# Tuning a nanobody against an MD-2-related lipid-recognition protein

A glutamate sits on one strand of our target, its negatively charged side chain within reach of an arginine, two serines and a tryptophan from a nanobody. The target is an MD-2-related lipid-recognition domain-containing protein from Opisthorchiidae, and the binder is a 121-residue VHH.

Target sequence: MHSVNLLSCSIIIYATSLTDAANFRDCGSTSATVRRVTTSPCNGSPCILLKGAPANIRIRFTTRQRTTIGEAVVFGTLAGERISLPWSHGNACGRVTPPCPIVPGEEYTYTYTGVVPTRYPAGVMTVRWELLDARMQPFLCVDFDVQLVDAPQ

Starting nanobody: QVQLQESGGGLVQPGGSLRLSCAASGFISNIIRDSWVRQAPGEGREWVSSIDVTLGTTWYADSVKGRFTIARDNVKNTLYLLMDSLKSDDTAVYYCAKLVEDPNGRLTTYWGQGTQVTVSS

The predicted pose of the binder on its target:
């Protein structure tokens, strides 16, 4: 599949639909405007994540307020049931570029890499990713879907 | 209404140690995260450390990593911060925070009243 050279009209459109960009929804961001959510790998819509393999998320955003990020809180919803994902973490300020503190109006990229959990069933999962400020307010909240699949074997 | 109360603050010399505790006045269901946050004079609040209630995973700000230890008593739901090798830069009011998820998935934070830690020679 390596059709970098397949940049003809019809093939290019198909290749762009396989980009890392995810459809996302705001879930109550108090001061951030999210510009883009990207997951990797992404081989479908929603992006397909292989259990036990690494996955990456990038969130590009601006804020309306000077912000110091403390923590990230990450939940999944599978078949209507809320689950805690092992992607929650502290020190989220160490994961933005440019570094904290976050100045209003400037664009920042938050990046996280984690391992896809193996203990939950395969299926479509809605991920809620919240970045909390030092007052524990979700200054950024996004929902996006992923497809969890079992590893071969 | 449930309230959180910190204790264990005080005046200590550089290099000293303190143990902070945080107790709730009643039961709080669905706590997902316990955290310590501090505020130095004239500064904004700064996240210090957190523990995931379900997984037990801990995280520390770079400024305290290796010197502070967060712990909780899962039976009493009491939160602790063990502070070693204290520096003058650690002078602040320390607040505990308990992050709770309601049945609709919304996050609510219970805050303590704060305890003063002063590190001076």
């Amino acid at each position: 599949m390596h059709s970098v050279n397949l940049l003809s009209c019809s093939i290019i459109i198909y290749a762009t639909s396989l980009t890392d960009a995810a459809n996302f929804r705001d879930c109550g961001s108090t001061s951030a405007t999210v510009r883009r959510v990207t997951t990797s790998p992404c081989n479908g819509s929603p992006c397909i994540l292989l259990k036990g393999a690494p996955a990456n998320i990038r969130i590009r955003f601006t804020t309306r307020q000077r912000t110091t990020i403390g923590e990230a809180v990450v939940f999944g919803t599978l078949a209507g049931e809320r689950i805690s994902l092992p992607w929650s973490h502290g020190n989220a300020c160490g994961r933005v570029t440019p570094p904290c503190p976050i100045v209003p109006g400037e664009e920042y990229t938050y990046t996280y890499t984690g391992v896809v959990p193996t203990r939950y069933p395969a299926g479509v999962m809605t991920v809620r990713w919240e970045l909390l400020d030092a007052r524990m307010q979700p200054f950024l909240c996004v929902d996006f879907d992923v497809q969890l699949v079992d590893a071969p074997q | 209404q449930v309230q959180l109360q910190e204790s264990g603050g005080g005046l200590v010399q550089p290099g000293g140690s303190l143990r902070l505790s945080c107790a709730a006045s009643g039961f709080i269901s669905n706590i997902i995260r316990d955290s310590w946050v501090r505020q130095a004079p004239g500064e904004g609040r700064e996240w210090v450390s957190s523990i995931d209630v379900t997984l037990g995973t801990t995280w520390y700000a770079d400024s305290v990593k290796g010197r502070f230890t967060i712990a909780r008593d899962n039976v009493k739901n009491t939160l602790y911060l063990l502070m070693d090798s204290l520096k003058s830069d650690d002078t602040a009011v320390y607040y505990c925070a308990k992050l709770v998820e309601d049945p609709n998935g919304r996050l609510t934070t219970y805050w303590g009243q704060g305890t003063q830690v002063t590190v001076s020679s």

All structures and binding outcomes here are computed, not measured. Numbering is sequential along each chain, with no antibody scheme, and mutations are always in the binder.

That glutamate is target E71, initially met by binder R33, S35, W47 and S50. The binder's CDR2 lies against the target loop around H89, while CDR3 reaches target V73, F75, R82, E130 and M136. The starting design is our first lead.

## S35→K + G105→E

Does this pair weaken binding? Yes, predicted binding falls sharply. S35 in CDR1 had hydrogen-bonded to target E71, while G105 in CDR3 grazed target R82 and R128. The new charges look complementary, yet no reliable pose emerges, perhaps because the longer side chains lack room.

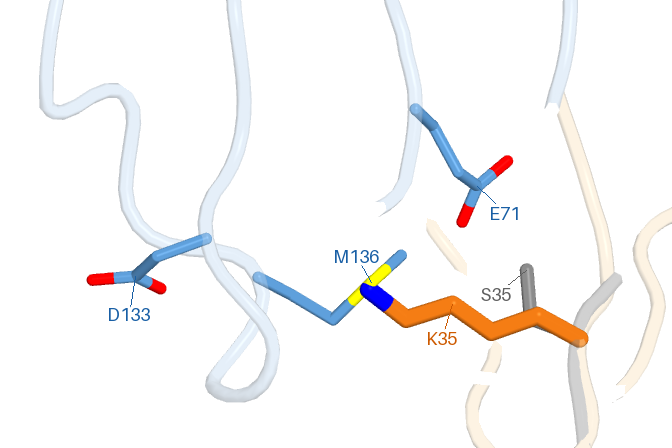
S35→K overlaid on the earlier pose, with the old side chain gray, the new one orange, and target E71, D133 and M136 blue. Here and below, any dashes link polar atoms that lie close in one sampled model; a bond that most other predictions lack is treated as absent in the text.

## S35→Q + L55→P + L107→W

Does this design outperform the current lead? No, it is predicted to underperform badly. It alters three contacts at once: S35 with target E71, L55 with target P86, and L107 with target V73, F75 and E130. Without a dependable pose, the blame cannot be divided.

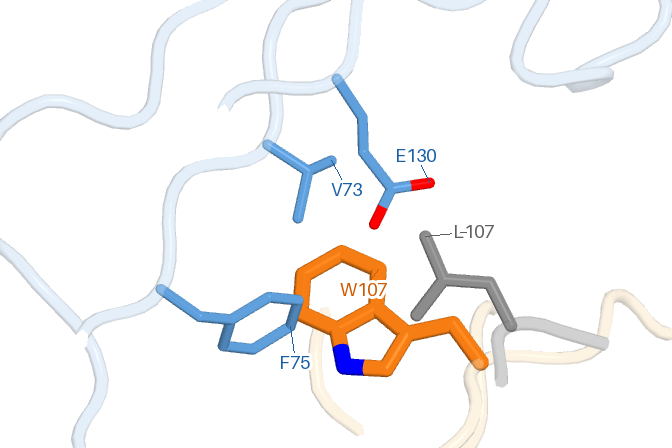
L107→W overlaid on the earlier pose, beside target V73, F75 and E130.

## S29→E + E101→Q + P103→V

Do these mutations damage the interface? No, they are predicted to benefit binding, and this design becomes the current lead. Q101 gives up a salt bridge to target R82 but still rests against it and target F75. Binder V103 and D102 both gain backbone hydrogen bonds to target R82, so replacing proline may help CDR3 settle there. Position 29 makes no lasting contact either way, and no mutation is tested alone.

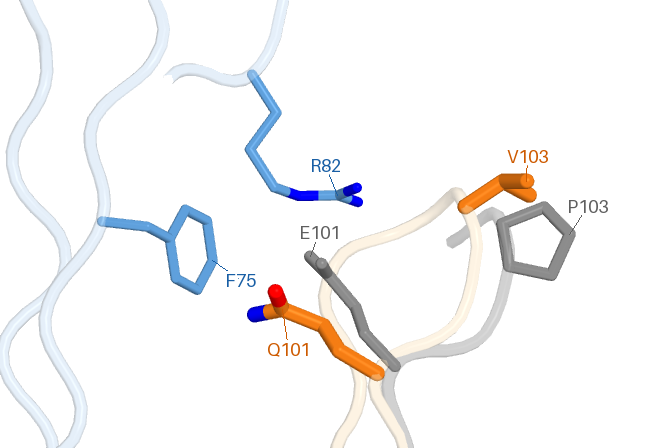
E101→Q + P103→V beside target F75 and R82.

## L99→W + V103→G

Which way, if any, does this pair move binding? Steeply downward, in the prediction. L99 only brushed target V73 and L132, whereas tryptophan presses against target L132 and M136. However, binder positions 102 and 103 lose their backbone bonds to target R82. Glycine may loosen the loop, or the bulky ring may displace it.

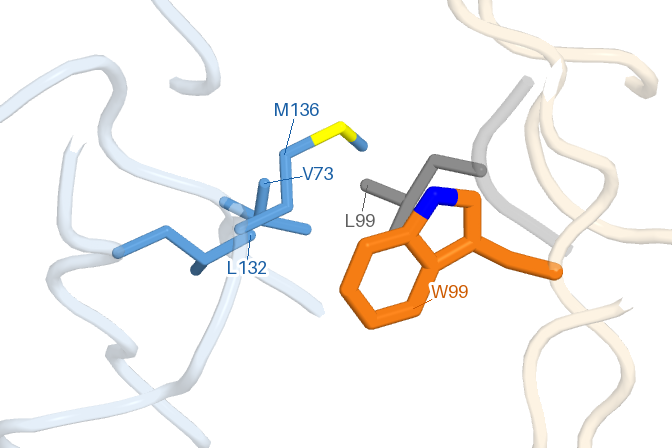
L99→W beside target V73, L132 and M136.

## I32→Q + R33→W

Does this pair compromise recognition? Yes, modelled recognition suffers severely, leaving no trustworthy pose. I32 made little contact, but R33 formed a salt bridge with target E71 and a hydrogen bond to the backbone of target A72. Tryptophan cannot supply that positive charge, a plausible cause.

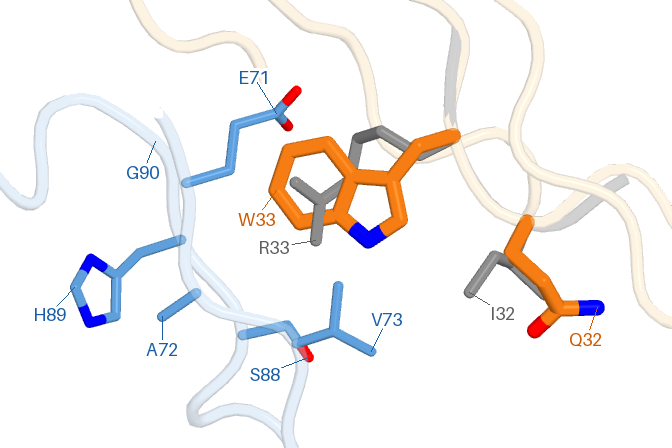
I32→Q + R33→W overlaid on the earlier pose, near target E71, A72, V73 and H89.

## R33→P + D102→R + G105→Y

Plainly, does this trio help or harm? It greatly harms predicted binding, and the binder's placement becomes uncertain. Proline removes the charged partner of target E71. Position 102, previously backbone-bonded to target R82, now shares that arginine's charge, while tyrosine adds bulk where glycine barely met the surface. Any of these could contribute.

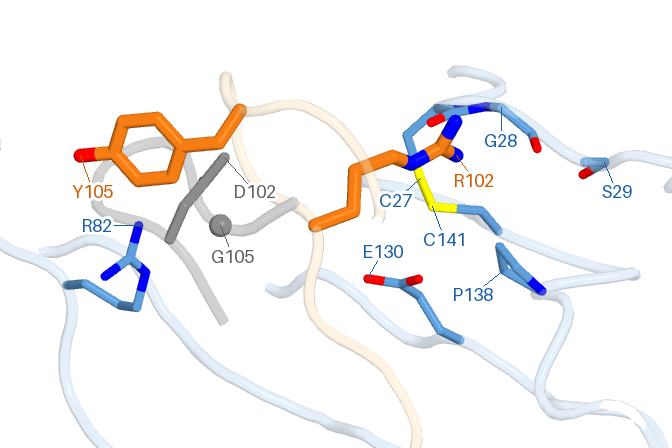
D102→R + G105→Y overlaid on the earlier pose, with target residues including R82, E130 and P138.

## Q101→L + V103→P + N104→D

Do these mutations weaken binding? Yes, by a large predicted margin. Yet L101 still lies against target F75 and R82, P103 keeps a backbone bond to that arginine, and D104 skims it as asparagine did. The contacts do not explain the drop.

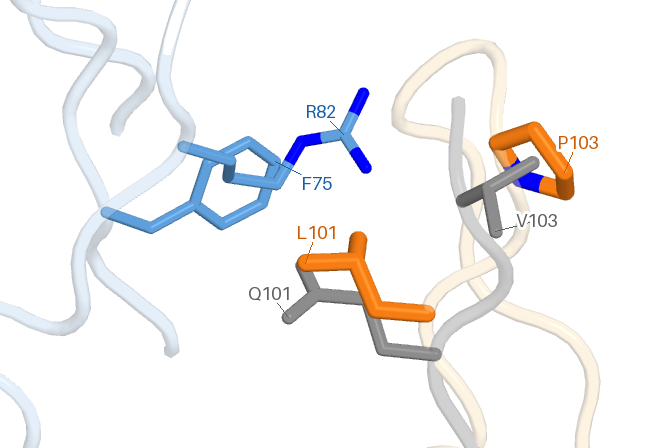
Q101→L + V103→P beside target F75 and R82.

## R33→Y + W59→H + D102→W

Is this design better than the current lead? No, it is computed to be far worse, with no convincing pose. Tyrosine cannot replace R33's salt bridge to target E71, and histidine offers less surface than W59 laid against target S88, H89 and G90. Tryptophan at 102 might also disturb the backbone bond to target R82.

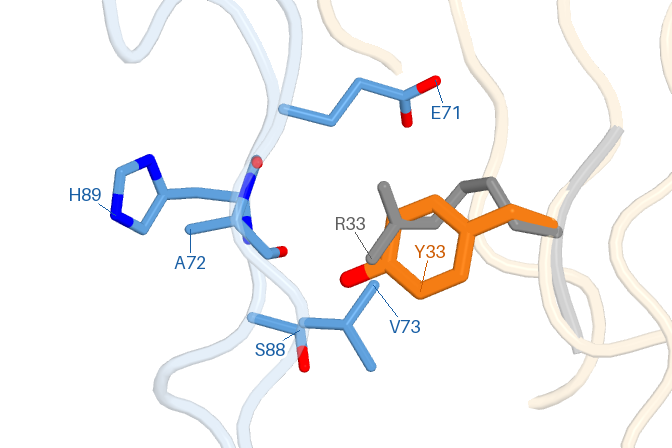
R33→Y overlaid on the earlier pose, near target E71, A72, V73, S88 and H89.

## S35→H + V103→Y + N104→Q

Does this trio damage the interface? Yes, binding is expected to suffer heavily, and the nanobody adopts a different pose. Position 35 trades its hydrogen bond to target E71 for packing against target M136, while positions 103 and 104 lose touch with target R82. Histidine may be too large for serine's place.

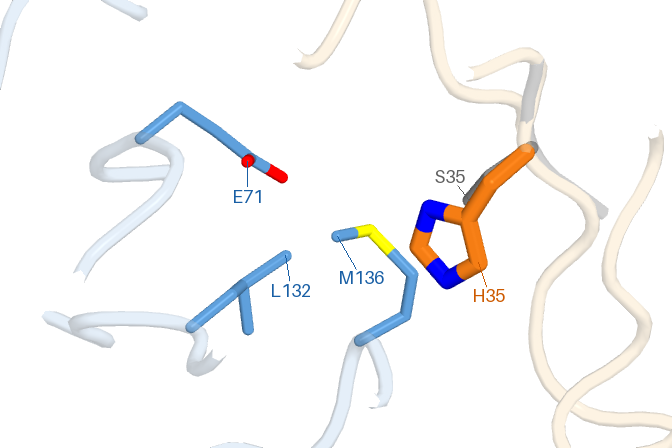
S35→H near target E71, L132 and M136, with the old binder overlaid on the new pose.

## S50→N + N104→Q

Where does this pair take binding? Far downward in the model, with no secure pose. S50 in CDR2 hydrogen-bonded to target E71, whereas N104 only grazed target R82. Asparagine can also donate hydrogen bonds, so the trouble may be size or geometry at 50, though the pair is not separated.

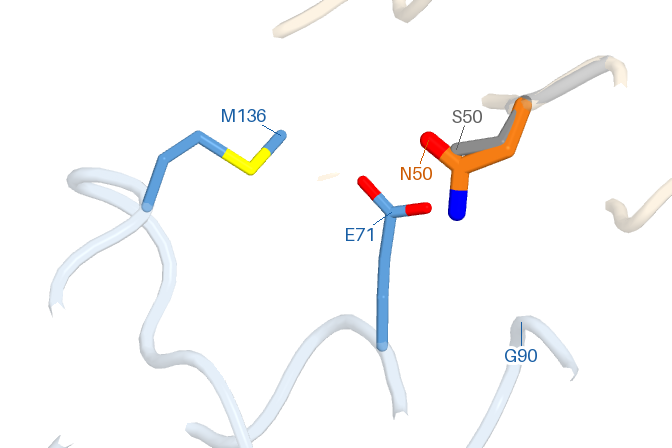
S50→N overlaid on the earlier pose, near target E71, G90 and M136.

## L99→W + V103→T

Is recognition compromised by this pair? Yes, predicted recognition is much poorer. W99 leans on target M136, and T103 lacks valine's backbone bond to target R82. The pose shifts, breaking the links from binder R33 and S35 to target E71. Both W99 designs also replace V103, so tryptophan cannot take sole blame.

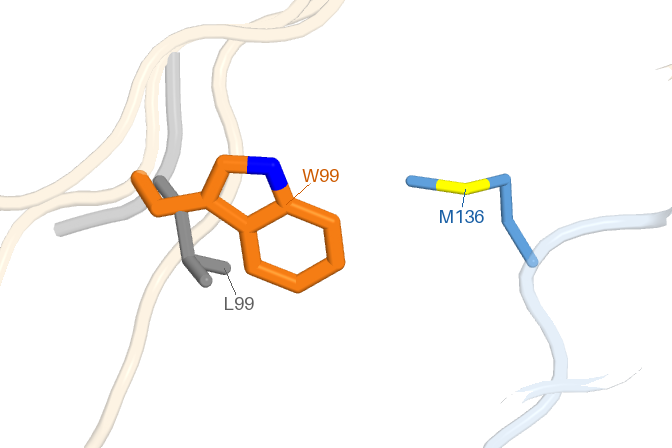
L99→W beside target M136, with the old binder overlaid on the new pose.

## D34→E + Q101→E + T109→A

Do these mutations help or harm? Neither, really: predicted binding is about level, and the current lead stays. E101 restores the salt bridge to target R82, but binder D102 loses its backbone bond there, possibly an even trade. A109 still touches target M136, and position 34 has no steady contact before or after.

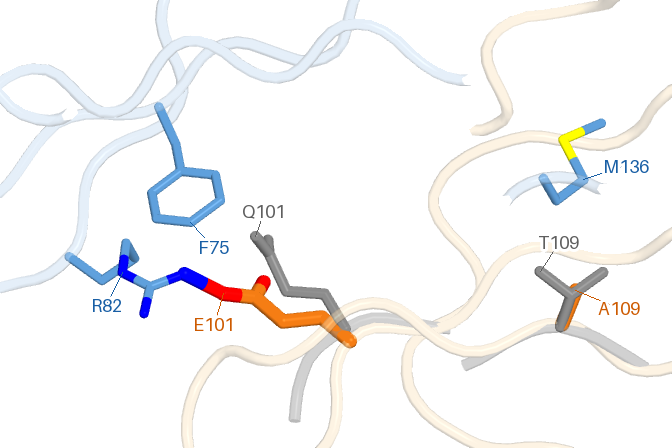
Q101→E + T109→A beside target F75, R82 and M136.

## W59→S + G105→H

Does this pair weaken binding? Yes, the prediction is weaker. Little S59 hardly reaches target H89 and G90, which tryptophan covered. H105 gains a backbone hydrogen bond to target R128, but binder D102 loses its bond to target R82. The losses apparently outweigh the gains.

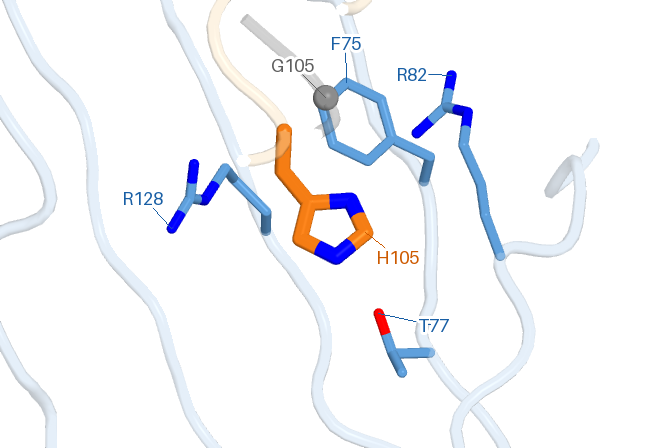
G105→H near target F75, T77, R82 and R128.

## S35→E + L99→F

Does this design beat the current lead? No, it is predicted to fall far short, without a reliable pose. Glutamate replaces a hydrogen-bond partner of target E71 with a like charge, probably repelling it. Phenylalanine adds bulk where L99 lightly touched target V73 and L132.

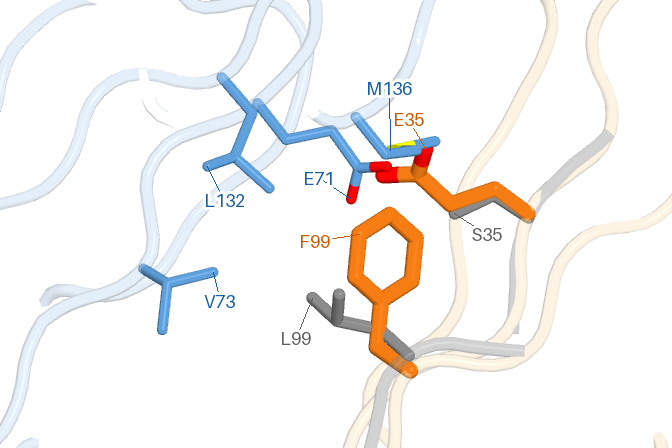
S35→E + L99→F overlaid on the earlier pose, near target E71, V73, L132 and M136.

## Q101→E + V103→P + N104→Y

Is the interface damaged by this trio? Yes, modelled binding suffers greatly. E101 forms a salt bridge with target R82, but binder positions 102 and 103 lose their backbone bonds to it, and Y104 finds no steady partner. Binder L107 also moves from target E130 and L132 onto F75, suggesting a rearranged loop.

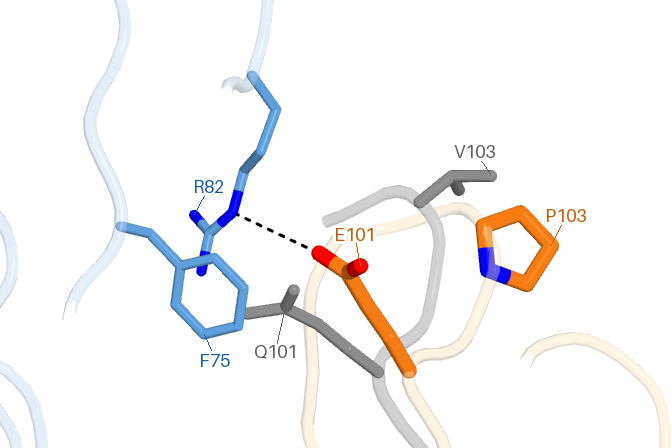
Q101→E + V103→P beside target F75 and R82.

## W59→Q + V100→S

In what direction, if any, does this pair move binding? Upward, by prediction, making this the current lead. Where tryptophan simply packed, Q59 hydrogen-bonds to the backbone of target S88 and G90 while staying against target H89. An amide plausibly suits this loop's available backbone groups. Binder T54 and L55 gain contact with target S84, although binder D62 loses its bond to target N91. Position 100 makes no lasting contact, but an indirect contribution remains possible.

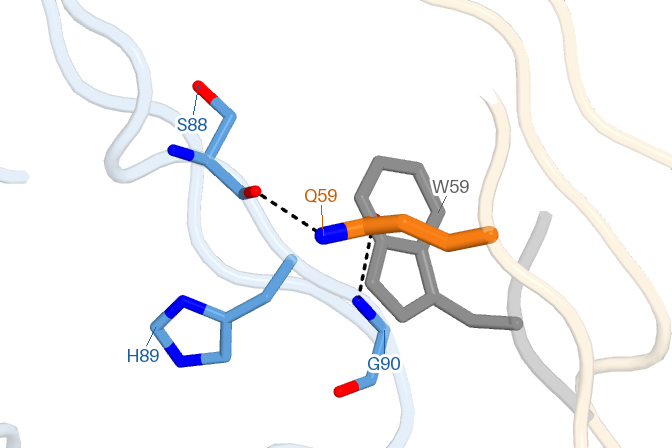
W59→Q beside target S88, H89 and G90.

## D102→E + L107→K

Does this pair compromise recognition? Yes, drastically in the prediction, and no credible pose remains. L107 sat against target V73 and E130. Lysine might pair with that glutamate, but its charge may be unwelcome beside the valine. Lengthening D102 could also unsettle its backbone bond to target R82.

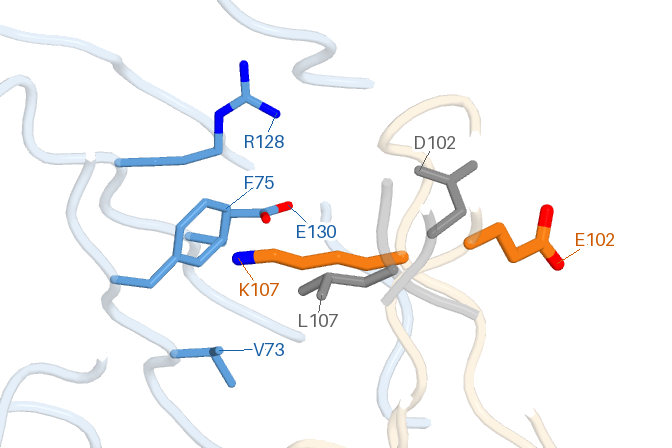
D102→E + L107→K overlaid on the earlier pose, near target V73, F75, R128 and E130.

## Q101→D + L107→N

Is this pair a help or a harm? A large harm to predicted binding. D101 gains a salt bridge to target R82, and N107 a hydrogen bond to target E130. These replace packing against target F75 and V73, and both backbone bonds to target R82 disappear. The new polar links seem poor compensation.

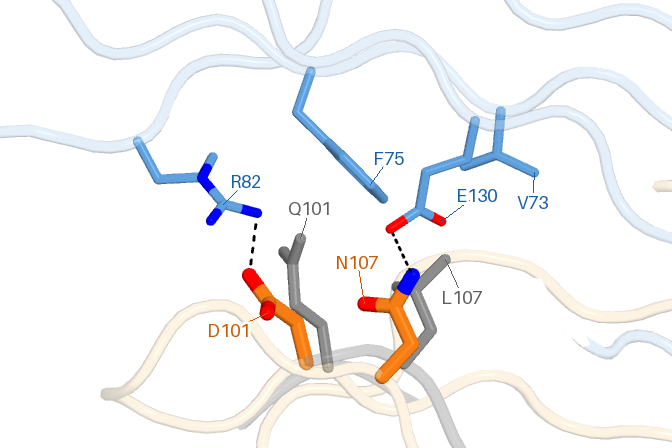
Q101→D + L107→N beside target V73, F75, R82 and E130.

## What this target wants

The best design carries S29→E + W59→Q + V100→S + E101→Q + P103→V. It is predicted to bind far better than the start, with a confidently modelled interface.

Final nanobody: QVQLQESGGGLVQPGGSLRLSCAASGFIENIIRDSWVRQAPGEGREWVSSIDVTLGTTQYADSVKGRFTIARDNVKNTLYLLMDSLKSDDTAVYYCAKLSQDVNGRLTTYWGQGTQVTVSS

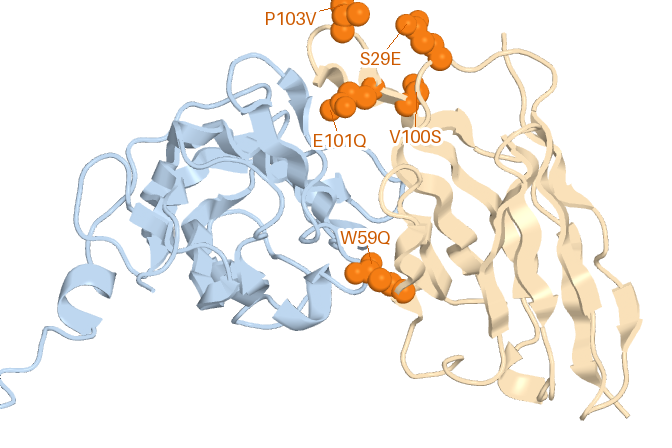
The final complex, with the target pale blue, the binder pale orange and side chains that differ from the start as orange spheres.

The predictions favor surrounding target E71 with a positive charge at binder position 33 and small hydroxyl side chains at 35 and 50. Every design altering these fares much worse, though always alongside other mutations. Against the target's S88–G90 loop, they favor glutamine at 59, long enough to reach the backbone and able to bond with it.

In CDR3, the favored arrangement has Q101 against target F75 and R82, with binder D102 and V103 holding that arginine through backbone bonds. Leucines at 99 and 107 cover target V73. Around them, binder W47 rests on target E71, G90 and N91, L55 on target S84 and P86, and T109 and W111 on target M136.

The predictions argue against crowding target E71, putting aromatic bulk at 99, or replacing the leucine at 107 with something polar or much larger. They also caution against chasing charge pairs: no design that restores a salt bridge to target R82 improves on the lead it comes from.